The target was acyl carrier protein from Pseudomonadota.

Target sequence: MSTFMKSLVNRLSFAEKKQEPVEITEASIKLWLVQRMAKQLKIDPADVETDRSFDSYGLDSIVAVQVAGDLEKFLEQRLSPALLFEHRSIDELTRYLASELVTSEA

Starting minibinder sequence: SESERIVSYIEELIRDLDRGLRRAGEPLVAQYLVGVLESLKKLIREEGISKEEVIRRFRKAIRDLKSLYPERPMREFLEELLREFTRVVRQ

Here is the predicted structure of the unmutated complex.
């Protein structure tokens, strides 16, 4: 790893932790969904439009249920198999999940 | 060639980012940036896109990540990464 990259990465490392499960936040949920869609559609992750509906991307119902199941594993939470039909875009789904999982009480 | 130089740099960057960001507790950011960079390599090899198009695409990816991670350590990391990427690609 280059000296530049070592210096840059060190700014991010505040805690000396083992490889722990990804912290569940609005940002991590959104990034996970973007990457899962990019893999499904075989496109550049940066080209995934997060406000575009899953339906307009042509996701069939079998794939939508598979994505919900994969998301269930990532979040370690039971999820409705109809999740991607109820929340039509990555942005809508991310907002919903963040409100359910990150902010359970006020 | 110029394309070979840029692809070689991107390959090195992919390895450094994947290791470095995963060690910093940011595996999803690592995975995202690697995906963007792999796509850039493919575009350079198959489509012959210009240096400025390479930079423009990477800048967009960085901008999107900055909107998700507005906190100072990650924002500064991404800004420095873009600055270095731009400098190297334009050599």

All structures and binding effects were assessed computationally, not measured.

## Trial 1: position 32

The substitution p.Tyr32Trp made the modelled interaction much weaker, so the starting sequence remained the working design. In the binder's helix 2, Tyr32 had rested against target Leu31, Val34, Gln35 and Pro45, with a backbone hydrogen bond to Gln35. The variant could not be placed reliably on the target, perhaps because the larger indole did not fit this site.

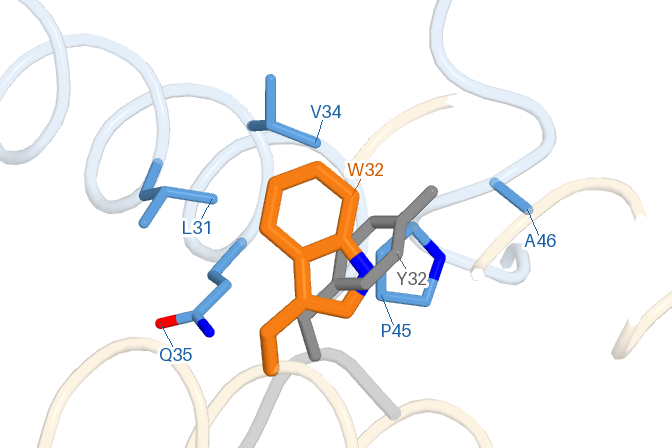
Binder p.Tyr32Trp, with the old side chain in gray, the new one in orange, and target Leu31, Val34, Gln35, Pro45 and Ala46 in blue. In every panel, a dashed line is a polar contact in that particular model; only those that persist from model to model count as bonds in the text.

## Trial 2: position 35

With p.Gly35Asn, the modelled interaction became stronger, and the substitution was kept. Glycine in helix 2 had only grazed target Pro45, whereas asparagine lay against it and hydrogen-bonded to target Gln35. These gains apparently outweighed the loss of binder Leu28's contact with target Trp32 and binder Ser39's hydrogen bond to target Asp44.

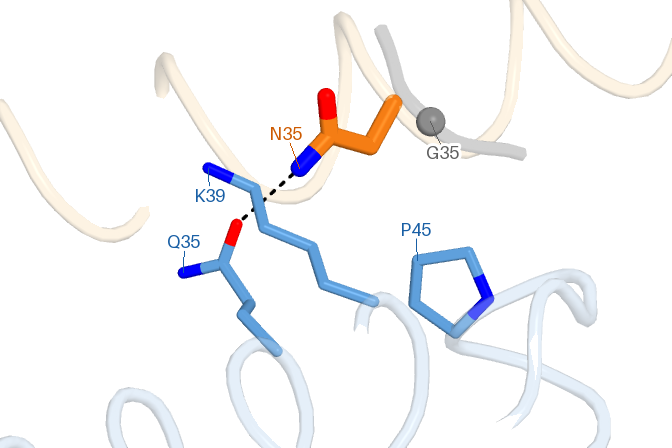
Binder p.Gly35Asn with target Gln35, Lys39 and Pro45.

## Trial 3: positions 39 and 59

The pair p.Ser39Tyr/p.Arg59Glu strengthened the modelled interaction and joined the working design. In helix 2, serine had touched target Asp44, while the larger tyrosine also reached Ile43. Binder position 59, in helix 3, made no lasting contact either way, but nearby Arg57 gained a salt bridge to target Asp44. Either added packing or altered charge could have helped.

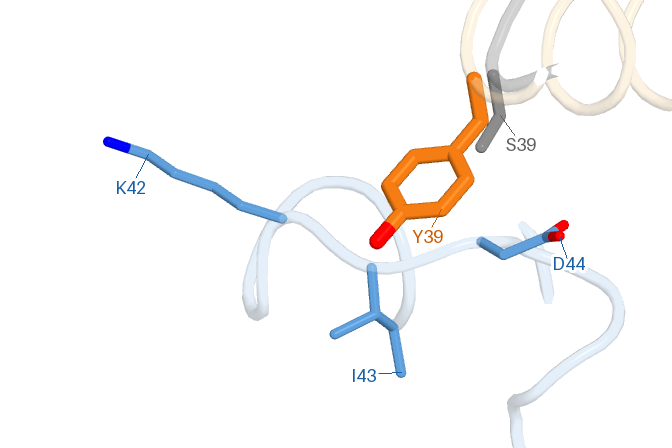
Binder p.Ser39Tyr beside target Lys42, Ile43 and Asp44.

## Trial 4: positions 60 and 74

The modelled interaction weakened with p.Lys60Arg/p.Met74Gln, and neither was retained. Arginine traded lysine's hydrogen bond to the target Ala46 backbone for packing there and salt bridges to Asp44 and Asp47. In helix 4, methionine had leaned on target Leu12, while the polar glutamine only brushed Leu12 and Glu16. Binder Leu13 and Leu28 gained packing, but Leu28 and Tyr32 lost their backbone hydrogen bonds to target Gln35. The new contacts seemingly did not cover the losses.

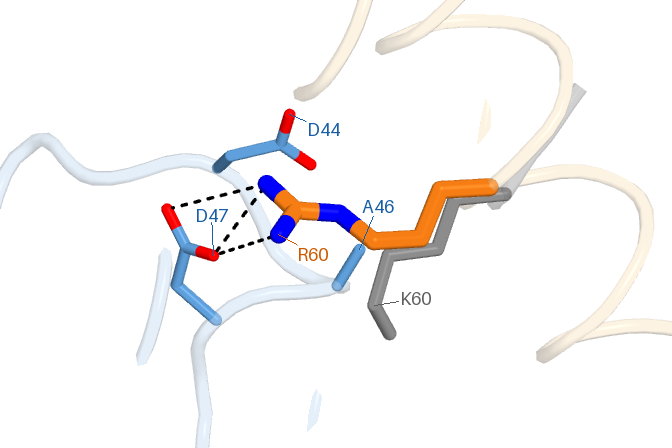
Binder p.Lys60Arg with target Asp44, Ala46 and Asp47.

## Trial 5: positions 32 and 69

After p.Tyr32Phe/p.Tyr69Leu, the modelled interaction was far weaker, and both were dropped. Binder Tyr32 had contacted target Leu31, Gln35 and Pro45, and the binder's loop residue Tyr69 had covered target Ala27 and Leu31. No dependable arrangement of the complex emerged, and the loss of one tyrosine's hydroxyl could not be separated from the loss of the other's ring.

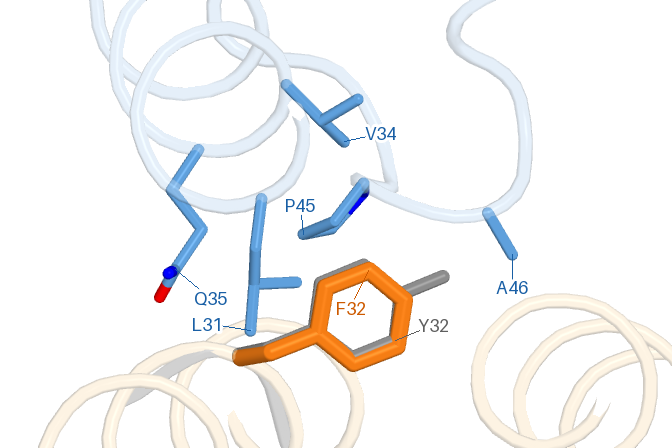
Binder p.Tyr32Phe among target Leu31, Val34, Gln35, Pro45 and Ala46.

## Trial 6: position 31

Introducing p.Gln31Thr weakened the modelled interaction, so glutamine stayed. Both side chains touched target Gln35 from helix 2, leaving the result unexplained by contacts. Threonine's branched side chain generally suits helices less well, which may have contributed.

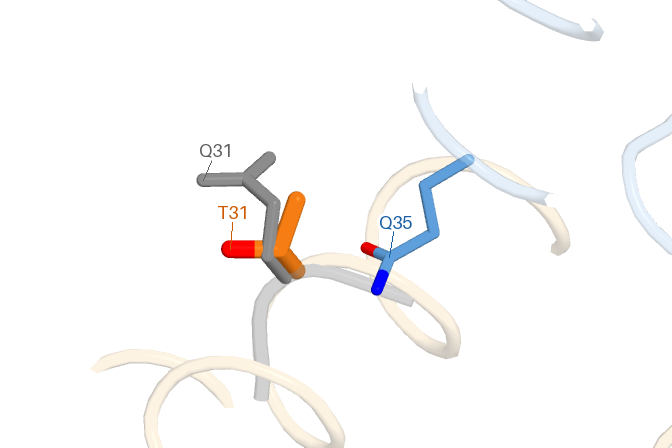
Binder p.Gln31Thr next to target Gln35.

## Trial 7: positions 23 and 57

The combination p.Arg23Met/p.Arg57Thr left the modelled interaction much weaker and was discarded. Binder Arg23 had no persistent target partner, whereas Arg57 had formed salt bridges with target Asp44 and Asp47. Removing the positive charge facing this acidic patch was a plausible cause, but the substitutions were not tested separately and the variant's placement was uncertain.

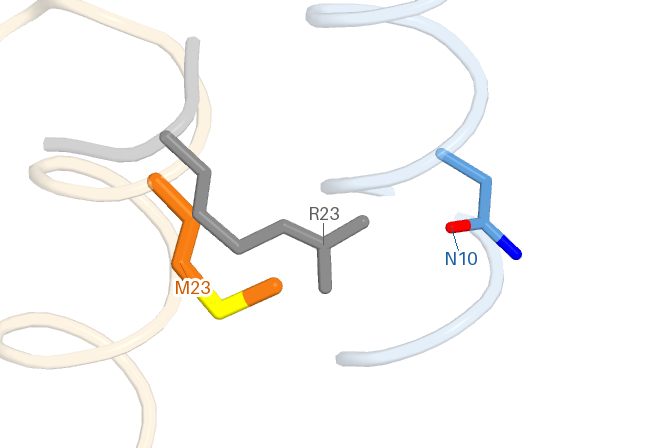
Binder p.Arg23Met with target Asn10.

## Trial 8: positions 26 and 60

A weaker modelled interaction followed p.Glu26Asp/p.Lys60Gly, and the working design stood. Neither acid at loop position 26 engaged the target steadily. Glycine gave up lysine's hydrogen bond to the target Ala46 backbone and may also have loosened helix 3. Binder Ala24 lost contact with target Leu12 as well.

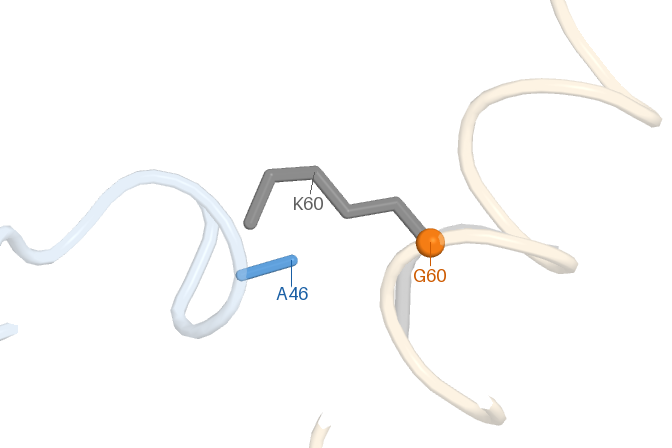
Binder p.Lys60Gly near target Ala46.

## Trial 9: position 61

The substitution p.Ala61Tyr weakened the modelled interaction and was not kept. Alanine in helix 3 had scarcely reached target Ala46, while tyrosine pressed against it and hydrogen-bonded to Asp44. However, binder Arg57 lost its salt bridge to target Asp47, suggesting that the ring disturbed a more useful pairing.

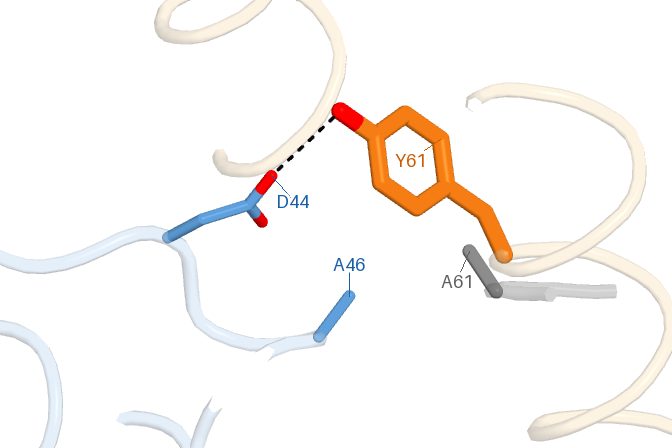
Binder p.Ala61Tyr with target Asp44 and Ala46.

## Trial 10: positions 36 and 77

With p.Val36Ile/p.Phe77Leu, the modelled interaction became far weaker, and both were set aside. Isoleucine in helix 2 kept valine's contact with target Pro45 and added Ala46. In helix 4, phenylalanine had spanned target Leu8, Val9 and Leu12, but leucine missed Val9. Crowding at the first site or poorer hydrophobic coverage at the second might have mattered, though these modest changes did not account for so large an effect.

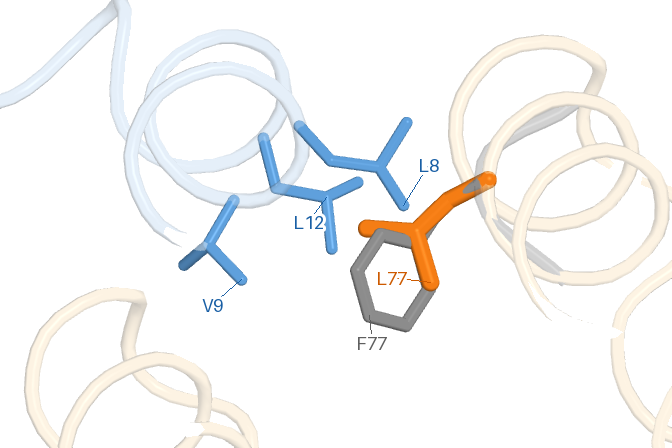
Binder p.Phe77Leu with target Leu8, Val9 and Leu12.

## Trial 11: positions 26 and 67

The modelled interaction was essentially unchanged by p.Glu26Gln/p.Ser67Glu, which was not adopted. The new glutamine just skimmed target Glu16, and binder position 67 still lacked a steady partner. Target Leu31 gained contact with binder Leu28 and lost it with binder Tyr69, possibly an even exchange.

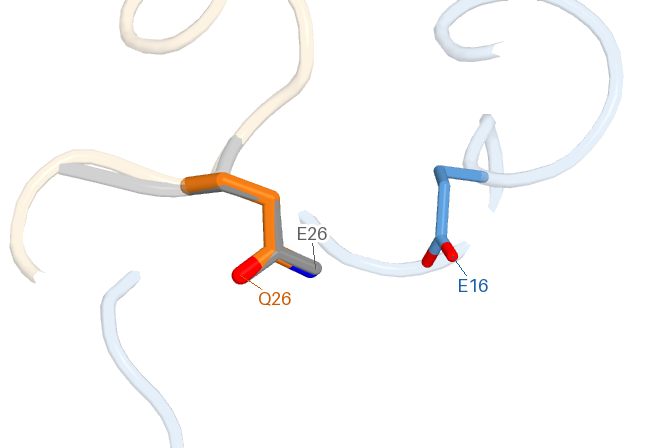
Binder p.Glu26Gln near target Glu16.

## Trial 12: position 64

The substitution p.Asp64Phe made the modelled interaction stronger and entered the working design. Aspartate in helix 3 had hardly met target Ala46, whereas phenylalanine settled against target Lys30, Val34 and Thr50. Their hydrocarbon portions probably suited a nonpolar ring better than a short carboxylate. Binder Leu28 and Tyr32 also gained contacts with target Leu31 and Val34, respectively, while binder Lys60 switched from hydrogen bonding to packing at target Ala46.

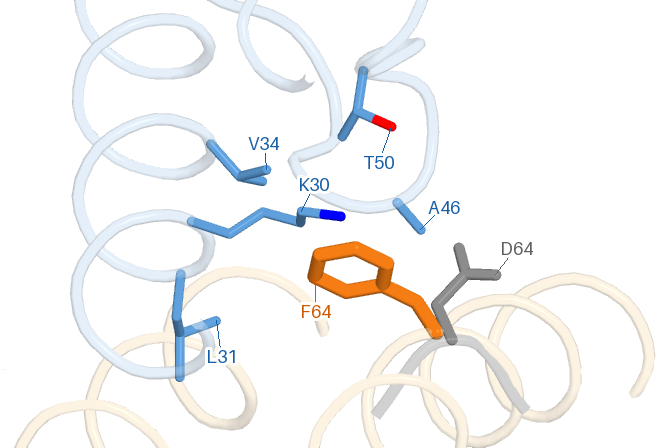
Binder p.Asp64Phe among target Lys30, Leu31, Val34, Ala46 and Thr50.

## Trial 13: position 31

After p.Gln31Glu, the modelled interaction stayed about level, and glutamine was retained. Glutamate preserved the contact with target Gln35, although binder Met74 lost touch with target Leu12. Together with the threonine result, this suggested that side-chain shape or helix preference mattered more here than charge.

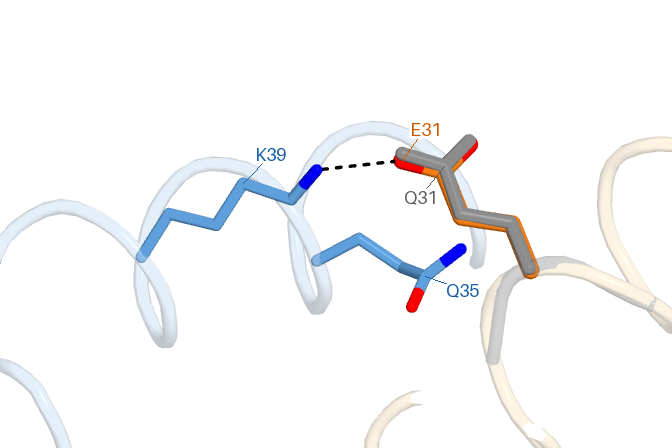
Binder p.Gln31Glu with target Gln35 and Lys39.

## Trial 14: position 26

On its own, p.Glu26Gln made little difference to the modelled interaction and was not carried forward. Neither side chain held a stable target contact, and a new one between binder Ala24 and target Ser13 brought no evident benefit.

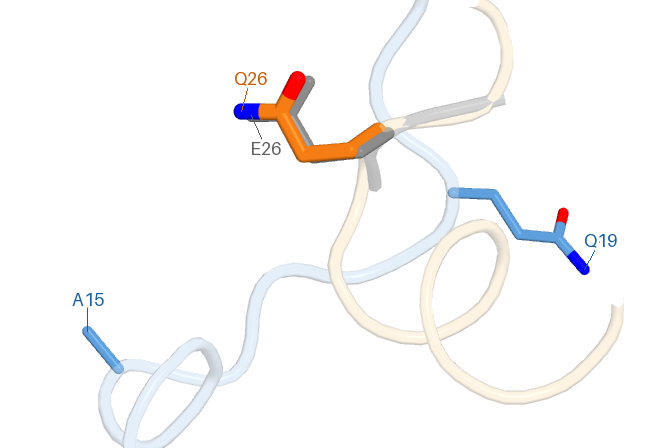
Binder p.Glu26Gln with target Ala15 and Gln19.

## Trial 15: positions 19 and 28

The modelled interaction held roughly steady with p.Arg19Met/p.Leu28Val, leaving the working design as it was. In helix 1, methionine touched target Met1 as arginine had. The shorter valine lost target Val22 and Ser28 but kept Leu31, Trp32, Phe74 and the backbone hydrogen bond to Gln35, which may have sufficed. Binder Val29 and Phe64 picked up target Leu31, while binder Leu68 lost target Ala27.

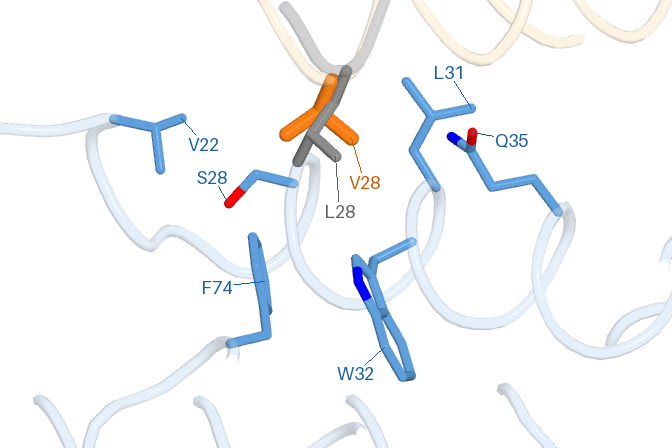
Binder p.Leu28Val among target Val22, Ser28, Leu31, Trp32, Gln35 and Phe74.

## Trial 16: position 40

No appreciable change in the modelled interaction came from p.Leu40Ile, so leucine remained. Neither isomer consistently reached the target from this helix 2 position, which probably explained the tolerance.

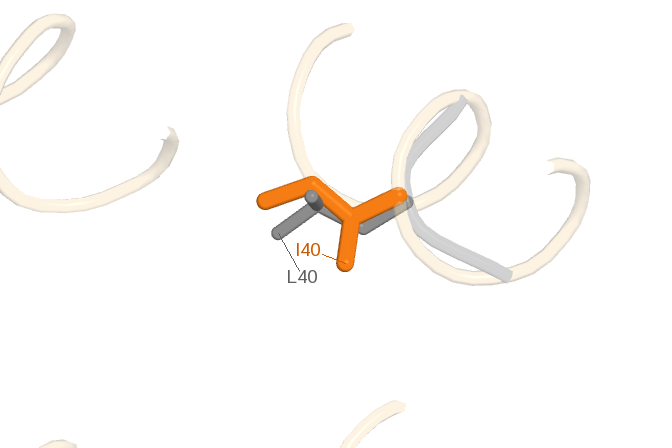
Binder p.Leu40Ile, with no target residue near enough to show.

## Trial 17: position 76

The substitution p.Glu76Tyr left the modelled interaction much the same and was not taken up. Like glutamate, tyrosine found no lasting target partner from helix 4, so its ring presumably added nothing to the interface.

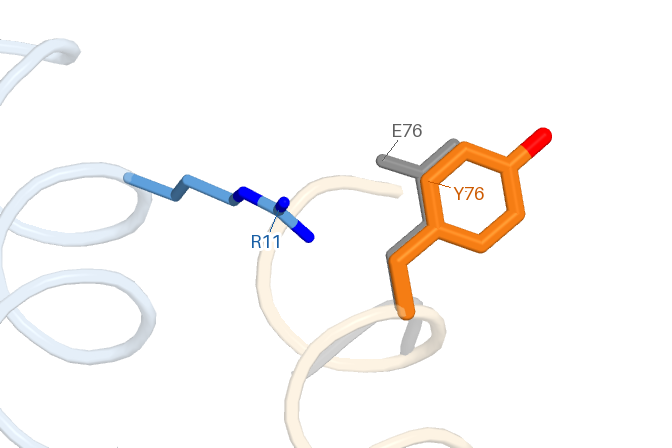
Binder p.Glu76Tyr with target Arg11.

## The resulting design

The best design came from trial 12 and carried p.Gly35Asn/p.Ser39Tyr/p.Arg59Glu/p.Asp64Phe. Its modelled interaction was much stronger than at the start, and its interface was predicted with confidence.

Final sequence: SESERIVSYIEELIRDLDRGLRRAGEPLVAQYLVNVLEYLKKLIREEGISKEEVIRRFEKAIRFLKSLYPERPMREFLEELLREFTRVVRQ

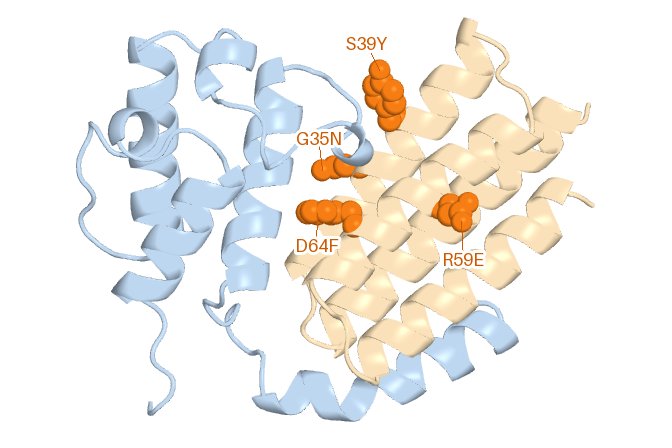
The final complex, with the target in pale blue, the binder in pale orange and the side chains that differed from the start as orange spheres.

## What the predictions favored

The predictions favored hydrophobic coverage of the target helix bearing Ala27 to Gln35, supplied by binder Leu28, Tyr32, Phe64, Leu65, Leu68 and Tyr69. Phenylalanine at 64 helped on its own, and valine at 28 was tolerated in a pair. Binder Leu17, Ala24, Met74 and Phe77 covered another nonpolar patch around target Met5, Leu8 and Leu12.

Among polar contacts, they favored hydrogen bonds to target Gln35, from binder Asn35 and through backbone bonds involving Leu28 and Tyr32. They also favored positive charge opposite target Asp44 and Asp47, provided by binder Arg57 and Lys60. Binder Tyr39 covered target Ile43 and Asp44, though its benefit was never separated from that of Glu59.

The predictions argued against tryptophan at binder position 32, threonine at 31 and tyrosine at 61. Replacing Arg57, Lys60, Tyr69, Met74, Val36 or Phe77 also looked risky, although that evidence came only from paired substitutions. Single substitutions at positions without steady contact, namely 26, 40 and 76, offered little. The better prospect was a side chain that reached nearby target surface while preserving the hydrogen bonds to target Gln35 and the salt bridges of binder Arg57.